The binder, a nanobody, covered a patch of UPF0235 protein SAMN05660330_00324, a bacterial protein, built mainly from helices with a strand and several loops at its edge. The patch is mixed in character: leucine, alanine and phenylalanine side chains provide apolar ground, while lysines, glutamates, a glutamine and an arginine place charge and polarity among them. All structures and outcomes described here were computed by a model judging the interface, and none was measured.

Target sequence: MPYLQSCKNGGVILELHVQPKASRTQISGLYGERLKVAVGSPPVDGKANKEIVSFFAKLLGVSKKNVEVVSGHKSRQKVVAVAGVAETAVRAQVKESMSCAG
Starting nanobody, numbered sequentially along the chain: QVQLQESGGGLVQPGGSLRLSCAASGFTSSIINYRWYRQAPGEEREFVAFIGRRSGVTNYADSVKGRFTISRDNGKNTLYLQMNSLKPEDTAVYFCVALDKGLRESWGQGTQVTVSS

Modelled complex:
């Protein structure tokens, strides 16, 4: 998974490509070496960053305070750090969520 | 959809224990994780515990690590939260939550836990 890296201090880094105008926030596949994430709000909007933080907190089982957009706050190309979760757990939940809905 | 119903809340003294249950029904095969949240009066909901449905991987908020244990009984579609060494600050309404593959959440109605002398 080229979009997923462990941090030395624990936790993970996720490299995202963000697509707007989705009916719901979801992982929708890959875009190059980035994880493609659909959101309702435009990527340049602070609301999109909050949607992403909330989404990964739910998916990975951490408090929202453990999830931070660390790069690309106004860009489709975002980097998200998640503390308090092992890489293996992240791989499992991301893989399961990448199935087509329905 | 998934339907969730909590039970097991009540009044307990500091240092005591309670076991919360959450019965899941409906399209439970679509669930990818379960979580417990809690909400004290006048506060926002806070994450408590997580379990991955297939992986069984658990995680906890720092405030409950070592005291609370999340578990599942696959045969009965039941989620549990074992709460030990309870403190007055654990007083809250506790909610179970399921996330499905479409990343939709289903929430229970909550069960009150009160820790008081």
């Amino acid at each position: 998974m080229p979009y997923l890296q462990s941090c030395k201090n624990g936790g993970v880094i996720l490299e995202l490509h963000v697509q707007p105008k989705a009916s719901r926030t979801q992982i929708s596949g890959l875009y190059g070496e980035r994880l493609k994430v659909a959101v309702g709000s435009p990527p340049v909007d602070g609301k999109a960053n909050k949607e992403i933080v909330s989404f990964f907190a739910k998916l990975l089982g951490v408090s929202k305070k453990n999830v931070e957009v660390v790069s690309g706050h106004k860009s489709r190309q975002k980097v998200v750090a998640v503390a308090g979760v092992a890489e293996t757990a992240v791989r499992a939940q991301v893989k399961e969520s990448m199935s087509c809905a329905g | 959809q998934v339907q969730l119903q909590e039970s097991g809340g009540g009044l307990v003294q500091p240092g005591g224990s309670l076991r919360l249950s959450c019965a899941a029904s409906g399209f439970t095969s679509s669930i990818i994780n379960y979580r417990w949240y809690r909400q004290a009066p006048g506060e926002e909901r806070e994450f408590v515990a997580f379990i991955g449905r297939r992986s069984g991987v658990t995680n906890y908020a720092d405030s409950v690590k070592g005291r609370f244990t999340i578990s599942r009984d696959n045969g009965k579609n039941t989620l549990y939260l074992q709460m030990n060494s309870l403190k007055p600050e654990d007083t809250a309404v506790y909610f179970c939550v399921a996330l499905d593959k479409g990343l939709r959440e289903s929430w229970g109605q909550g069960t009150q836990v009160t820790v008081s002398s």

In the starting design, CDR1 lay over the target's Lys58, Leu59, Gln93 and Glu96. The backbone of Ile32 hydrogen-bonded to Gln93, and the side chain of Asn33 hydrogen-bonded to the backbone of Lys58 and Leu59. In CDR2, Phe50 rested against Leu60, Gly61 and Gln93, and Asn59 reached the backbone of Gly61 and Gly84. In CDR3, Leu99 met Leu59, Leu103 met Gln26 and Phe55, and Glu105 formed a salt bridge with Lys58. This design was the first baseline.

The first design carried Asn33→Thr + Arg35→Gln, both in CDR1. Following these mutations, the binder–target complex was predicted to show impaired binding, and the baseline stood. Thr33 only grazed Lys58 and Gln93, whereas the side chain of Gln35 hydrogen-bonded to the backbone of Lys58, which Arg35 had merely lain against. Threonine lacks asparagine's amide, which probably explains the lost hydrogen bonds, but the two mutations cannot be separated.

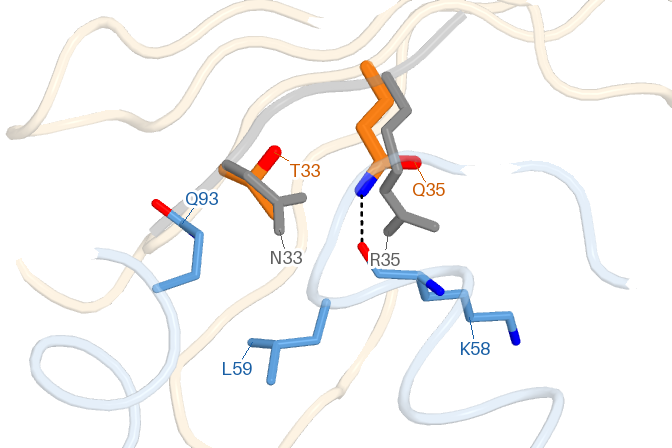
Close-up of Asn33→Thr + Arg35→Gln, with the old side chains in gray, the new ones in orange and the target's Lys58, Leu59 and Gln93 in blue. In every panel, a dashed line is a polar contact in that particular model; the text goes by what most predictions agree on, which may be fewer bonds.

As far as binding the target goes, Arg104→Ala, in CDR3, was predicted to be neutral, and the baseline was kept. Arg104 had sat close to the target's Arg24, a pairing of like charges; Ala104 made no steady contact. Removing the repulsion presumably gained little because the rest of the arginine side chain went with it.

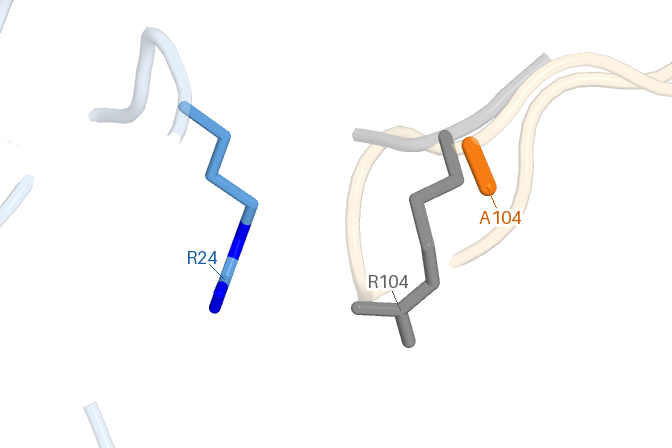
Close-up of Arg104→Ala beside the target's Arg24.

If Ile32→Val + Asn59→Pro were made, binding of this binder to the target would probably be severely compromised; the baseline did not change. Ile32 had lain against Glu96 while its backbone bonded to Gln93, and the side chain of Asn59 had held the backbone of Gly61 and Gly84. The model could not place the variant reliably, so no new contacts can be read. Proline has no side-chain group for hydrogen bonding, a likely handicap at position 59, although the share of Val32 is unknown.

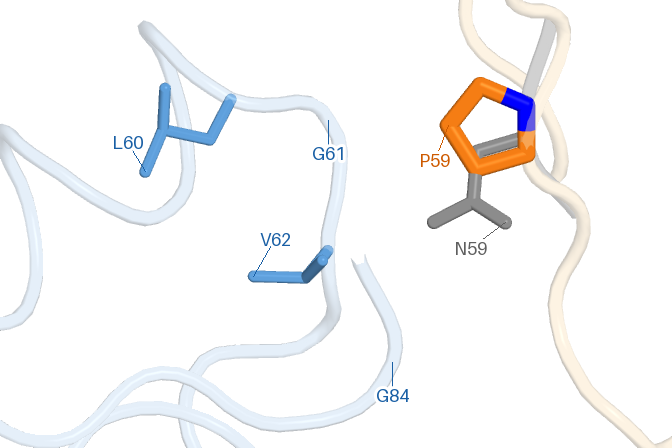
Close-up of Asn59→Pro, laid onto the earlier design's pose, with the target's Leu60, Gly61, Val62 and Gly84.

The binder bearing Ile31→Asn + Ile32→Asn was predicted to engage the target far less tightly than the baseline, which was retained. Ile31 had made no steady contact, while Ile32 had covered Glu96 and bonded to Gln93 through its backbone. The variant's placement was again uncertain. Asparagine is more polar than isoleucine and probably a poorer packing partner at position 32, but the pair was tested only together.

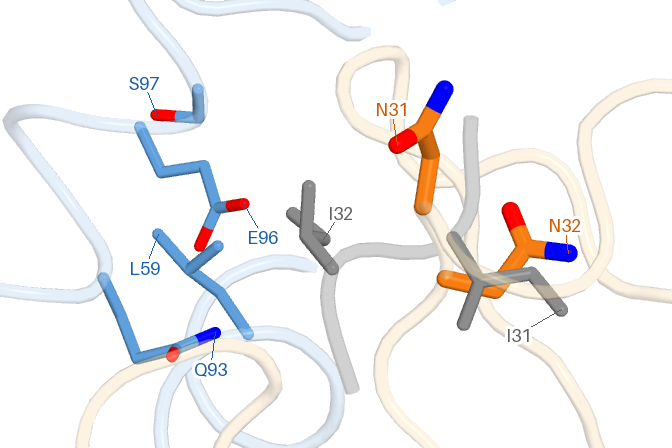
Close-up of Ile31→Asn + Ile32→Asn, laid onto the earlier design's pose, with the target's Leu59, Gln93, Glu96 and Ser97.

Following Phe50→Asp + Lys101→Leu, the binder was expected to bind the target far less tightly, so the baseline remained. Phe50, in CDR2, had rested on Leu60, Gly61 and Gln93; Lys101, in CDR3, had lightly met Glu96 and Ser97. No trustworthy pose was obtained. A charged aspartate is a poor substitute for an aromatic ring against Leu60, while the loss of a positive charge near Glu96 may also have contributed.

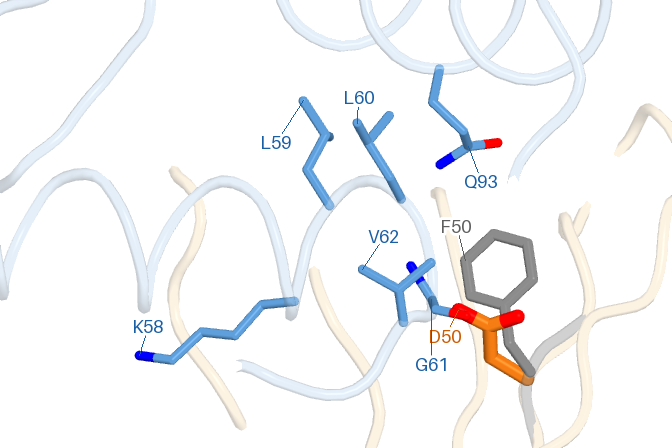
Close-up of Phe50→Asp, laid onto the earlier design's pose, with the target's Lys58, Leu59, Leu60, Gly61, Val62 and Gln93.

Following Phe50→Tyr, the binder–target complex was predicted to show severely impaired binding, and the baseline was unchanged. This mutation stood alone, so the effect belongs to position 50. Tyrosine keeps the aromatic ring that had covered Leu60, Gly61 and Gln93 but adds a hydroxyl. That polar group was probably unwelcome in this setting, though without a dependable pose the cause remains an inference.

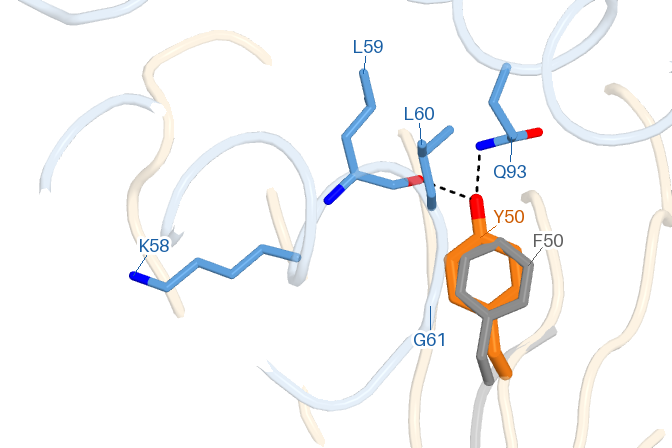
Close-up of Phe50→Tyr with the target's Lys58, Leu59, Leu60, Gly61 and Gln93.

As far as binding the target goes, Ser55→Gln + Leu99→Met was predicted to be beneficial, and this design became the baseline. Ser55, in CDR2, had lightly met Ala92 and Gln93, and Gln55 made no steady contact. In CDR3, Leu99 had covered Leu59; Met99 covered both Lys58 and Leu59, perhaps because its side chain is longer and more flexible. Elsewhere, Arg53 gained a salt bridge with Glu96 and Leu103 reached Ser97, while Asn33 lost its hydrogen bonds to the backbone of Lys58 and Leu59. The two mutations were not tested apart.

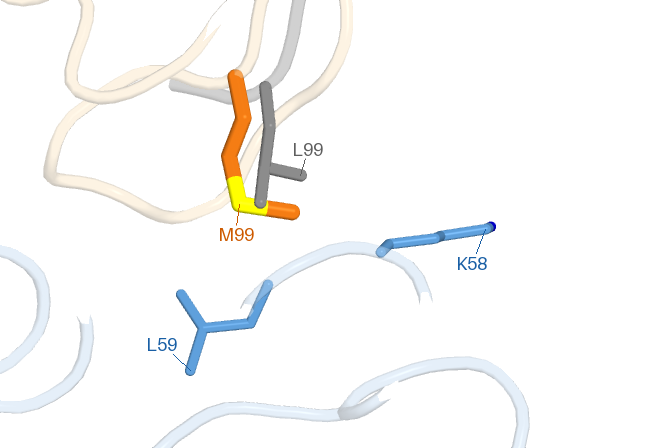
Close-up of Leu99→Met with the target's Lys58 and Leu59.

If Leu103→Met were made, binding of this binder to the target would probably be improved, and the mutation was carried into the baseline. Leu103, in CDR3, had lain against Gln26, Phe55 and Ser97, and Met103 lay against the same three residues. Both side chains are apolar, and the contacts do not explain the gain.

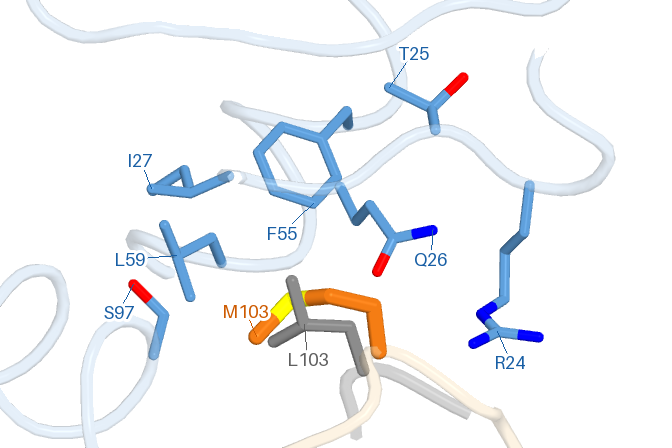
Close-up of Leu103→Met with the target's Arg24, Thr25, Gln26, Ile27, Phe55, Leu59 and Ser97.

The binder bearing Asn33→Asp was predicted to engage the target far less tightly than the baseline, which stayed in place. In that baseline Asn33 only skimmed Lys58, Leu59 and Gln93. A negative charge near Lys58 might have been expected to help, yet the model found no reliable pose, and the old contacts do not account for the size of the loss.

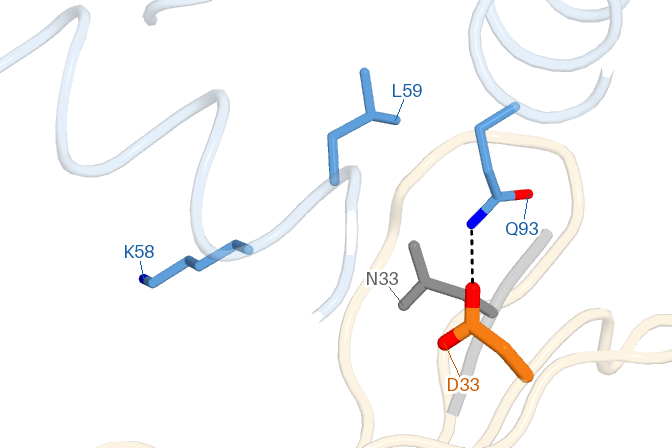
Close-up of Asn33→Asp with the target's Lys58, Leu59 and Gln93.

Following Ser29→Met + Asn33→Asp, the binder was expected to bind the target far less tightly, and the baseline was not replaced. Ser29, in CDR1, had made no steady contact, and the variant could not be placed with confidence. Since Asp33 alone had been similarly damaging, Met29 evidently did not rescue it; its own effect cannot be judged.

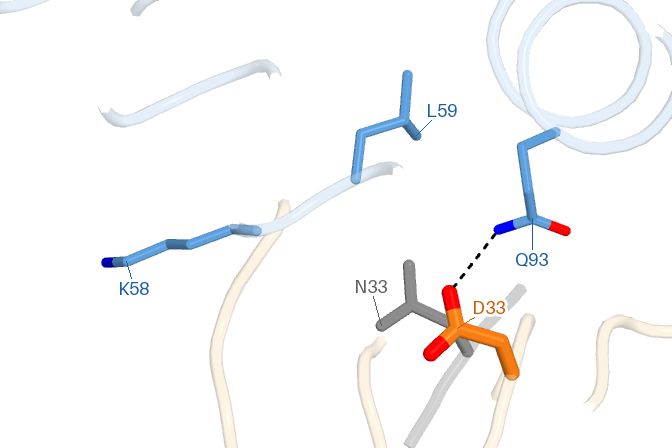
Close-up of Asn33→Asp, from the design that also carried Ser29→Met, with the target's Lys58, Leu59 and Gln93.

Following Asn33→Phe + Met99→Tyr, the binder–target complex was predicted to show severely impaired binding, leaving the baseline as it was. Phe33 did cover Leu59, but Tyr99 only skimmed Lys58, where Met99 had covered both residues. The pose shifted: Arg35 exchanged its packing against Lys58 for hydrogen bonds to Gln93 and the backbone of Leu59, and Phe47 left Gly61 and Val62. Two bulky rings probably forced this rearrangement, and new hydrogen bonds did not compensate.

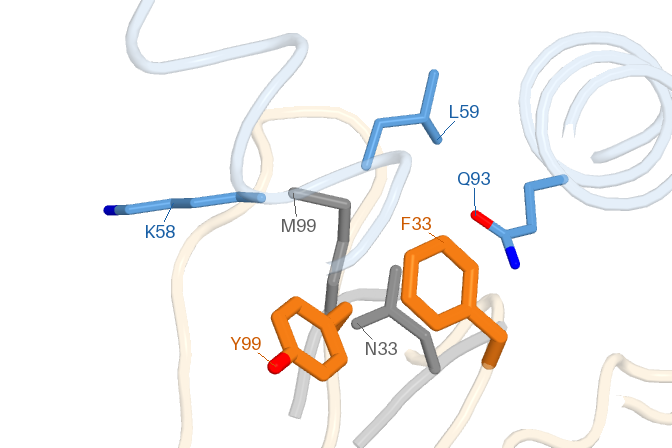
Close-up of Asn33→Phe + Met99→Tyr with the target's Lys58, Leu59 and Gln93.

As far as binding the target goes, Arg35→Leu + Glu105→Arg was predicted to be strongly detrimental, and the baseline held. Arg35 had lain against Lys58, and Glu105, in CDR3, had both covered Lys58 and formed a salt bridge with it. No confident new contacts were modelled. Arg105 would replace an attraction to Lys58 with a repulsion, a plausible cause, although Leu35 may have shared in it.

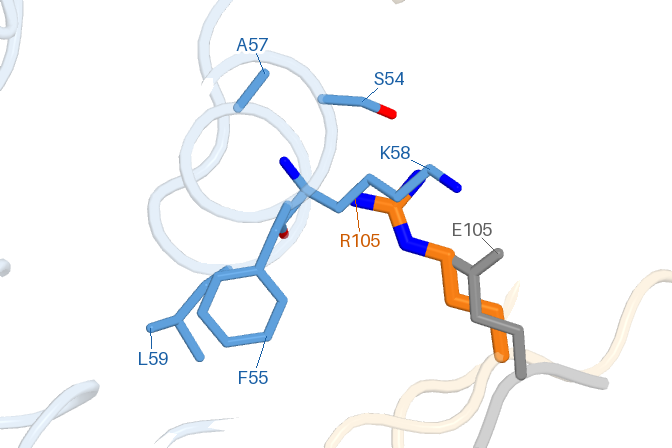
Close-up of Glu105→Arg, laid onto the earlier design's pose, with the target's Ser54, Phe55, Ala57, Lys58 and Leu59.

If Asn33→Ser were made, binding of this binder to the target would probably be compromised, and the baseline was kept. Asn33 had skimmed Lys58, Leu59 and Gln93, whereas Ser33 only skimmed Gln93. The shorter side chain probably reached less of the surface.

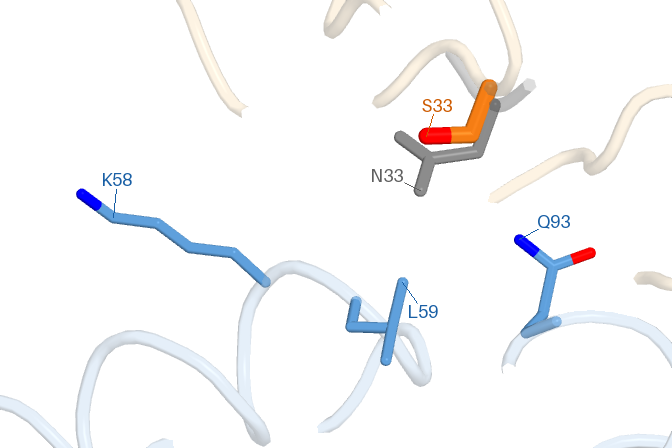
Close-up of Asn33→Ser with the target's Lys58, Leu59 and Gln93.

The binder bearing Asn33→Asp + Gly102→Val was predicted to engage the target far less tightly than the baseline, which did not change. Gly102, in CDR3, had hydrogen-bonded to Arg24 through its backbone, but the variant's pose was too uncertain to show whether that bond survived. Asp33 had already failed alone in this background, so the contribution of Val102 remains unknown.

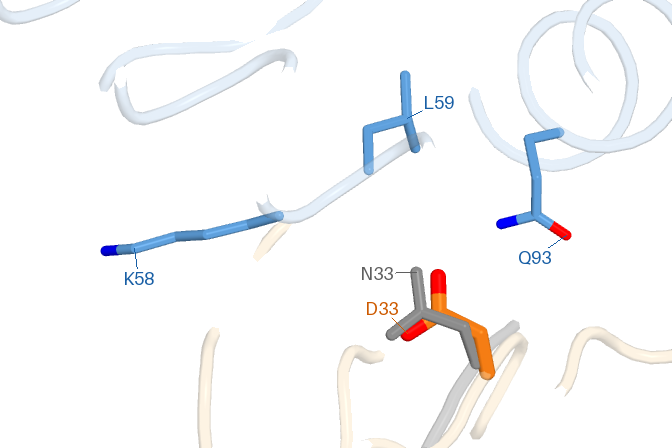
Close-up of Asn33→Asp, laid onto the earlier design's pose, with the target's Lys58, Leu59 and Gln93.

Following Asn33→Asp + Gly52→Thr, the binder was expected to bind the target more tightly, and this design became the baseline. Asp33 hydrogen-bonded to Gln93. In CDR2, Gly52 had only brushed Gln93, while Thr52 covered Ala92, Gln93 and Glu96, probably because it has a side chain to offer. The pose shifted, with Arg54 gaining a backbone hydrogen bond to Glu96 and the side chain of Arg35 bonding to the backbone of Leu59, while Phe47 left Val62 and Ser63. Asp33 alone had been harmful, so the gain depended on its combination with Thr52, which was not tested alone.

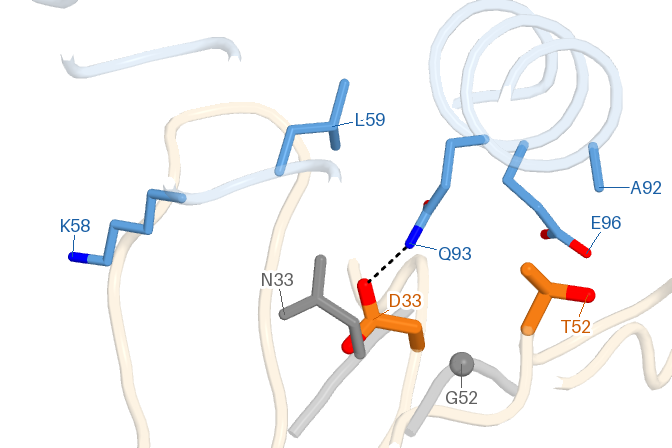
Close-up of Asn33→Asp + Gly52→Thr with the target's Lys58, Leu59, Ala92, Gln93 and Glu96.

Following Phe50→Ser + Thr52→Ile, the binder–target complex was predicted to show severely impaired binding, and the baseline stood. Ile52 kept the contacts of Thr52 with Ala92, Gln93 and Glu96, but Ser50 made no steady contact where Phe50 had covered Leu60 and Gln93. Arg54 also lost its backbone hydrogen bond to Glu96. Serine is probably too small and polar to replace the ring, though Ile52 cannot be cleared.

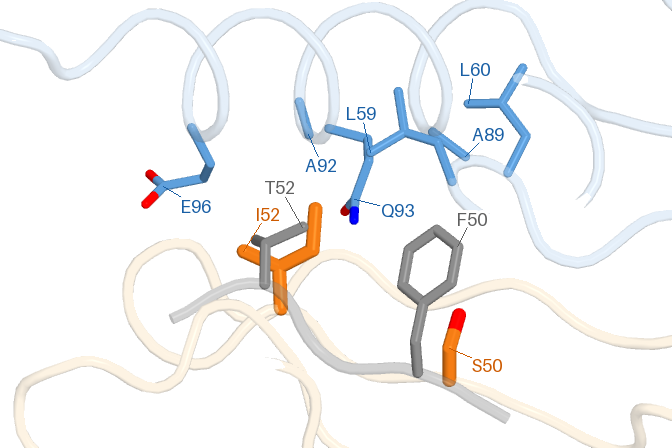
Close-up of Phe50→Ser + Thr52→Ile with the target's Leu59, Leu60, Ala89, Ala92, Gln93 and Glu96.

The best design overall was therefore the one carrying Asn33→Asp, Gly52→Thr, Ser55→Gln, Leu99→Met and Leu103→Met, predicted to bind far better than the starting nanobody.

Final nanobody: QVQLQESGGGLVQPGGSLRLSCAASGFTSSIIDYRWYRQAPGEEREFVAFITRRQGVTNYADSVKGRFTISRDNGKNTLYLQMNSLKPEDTAVYFCVAMDKGMRESWGQGTQVTVSS

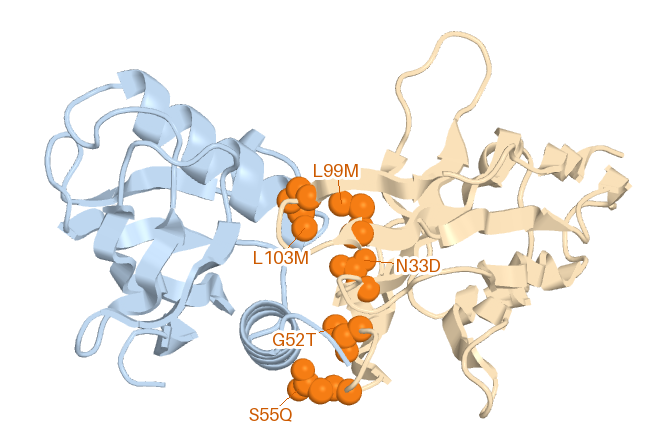
The whole final complex, with the target in pale blue, the binder in pale orange and the side chains that differ from the start as orange spheres.

The predictions favored a binder that set apolar side chains on the target's leucines and alanines and matched the charged and polar residues around them. Position 50 called for phenylalanine: tyrosine alone was very damaging, and aspartate and serine fared equally badly in pairs. Methionine suited position 103 and, less certainly, position 99, where it arrived with Gln55. Position 52 favored threonine over Lys58's neighbors Ala92, Gln93 and Glu96 on the facing surface, at least alongside Asp33. Position 33 depended on context: threonine, serine and phenylalanine were all unfavorable, and aspartate helped only with Thr52. Glutamate at 105 answered Lys58, and a positive charge there is best avoided. Isoleucine at 32 and asparagine at 59 also appeared worth keeping, though their replacements were tested only in pairs. Position 104 tolerated alanine.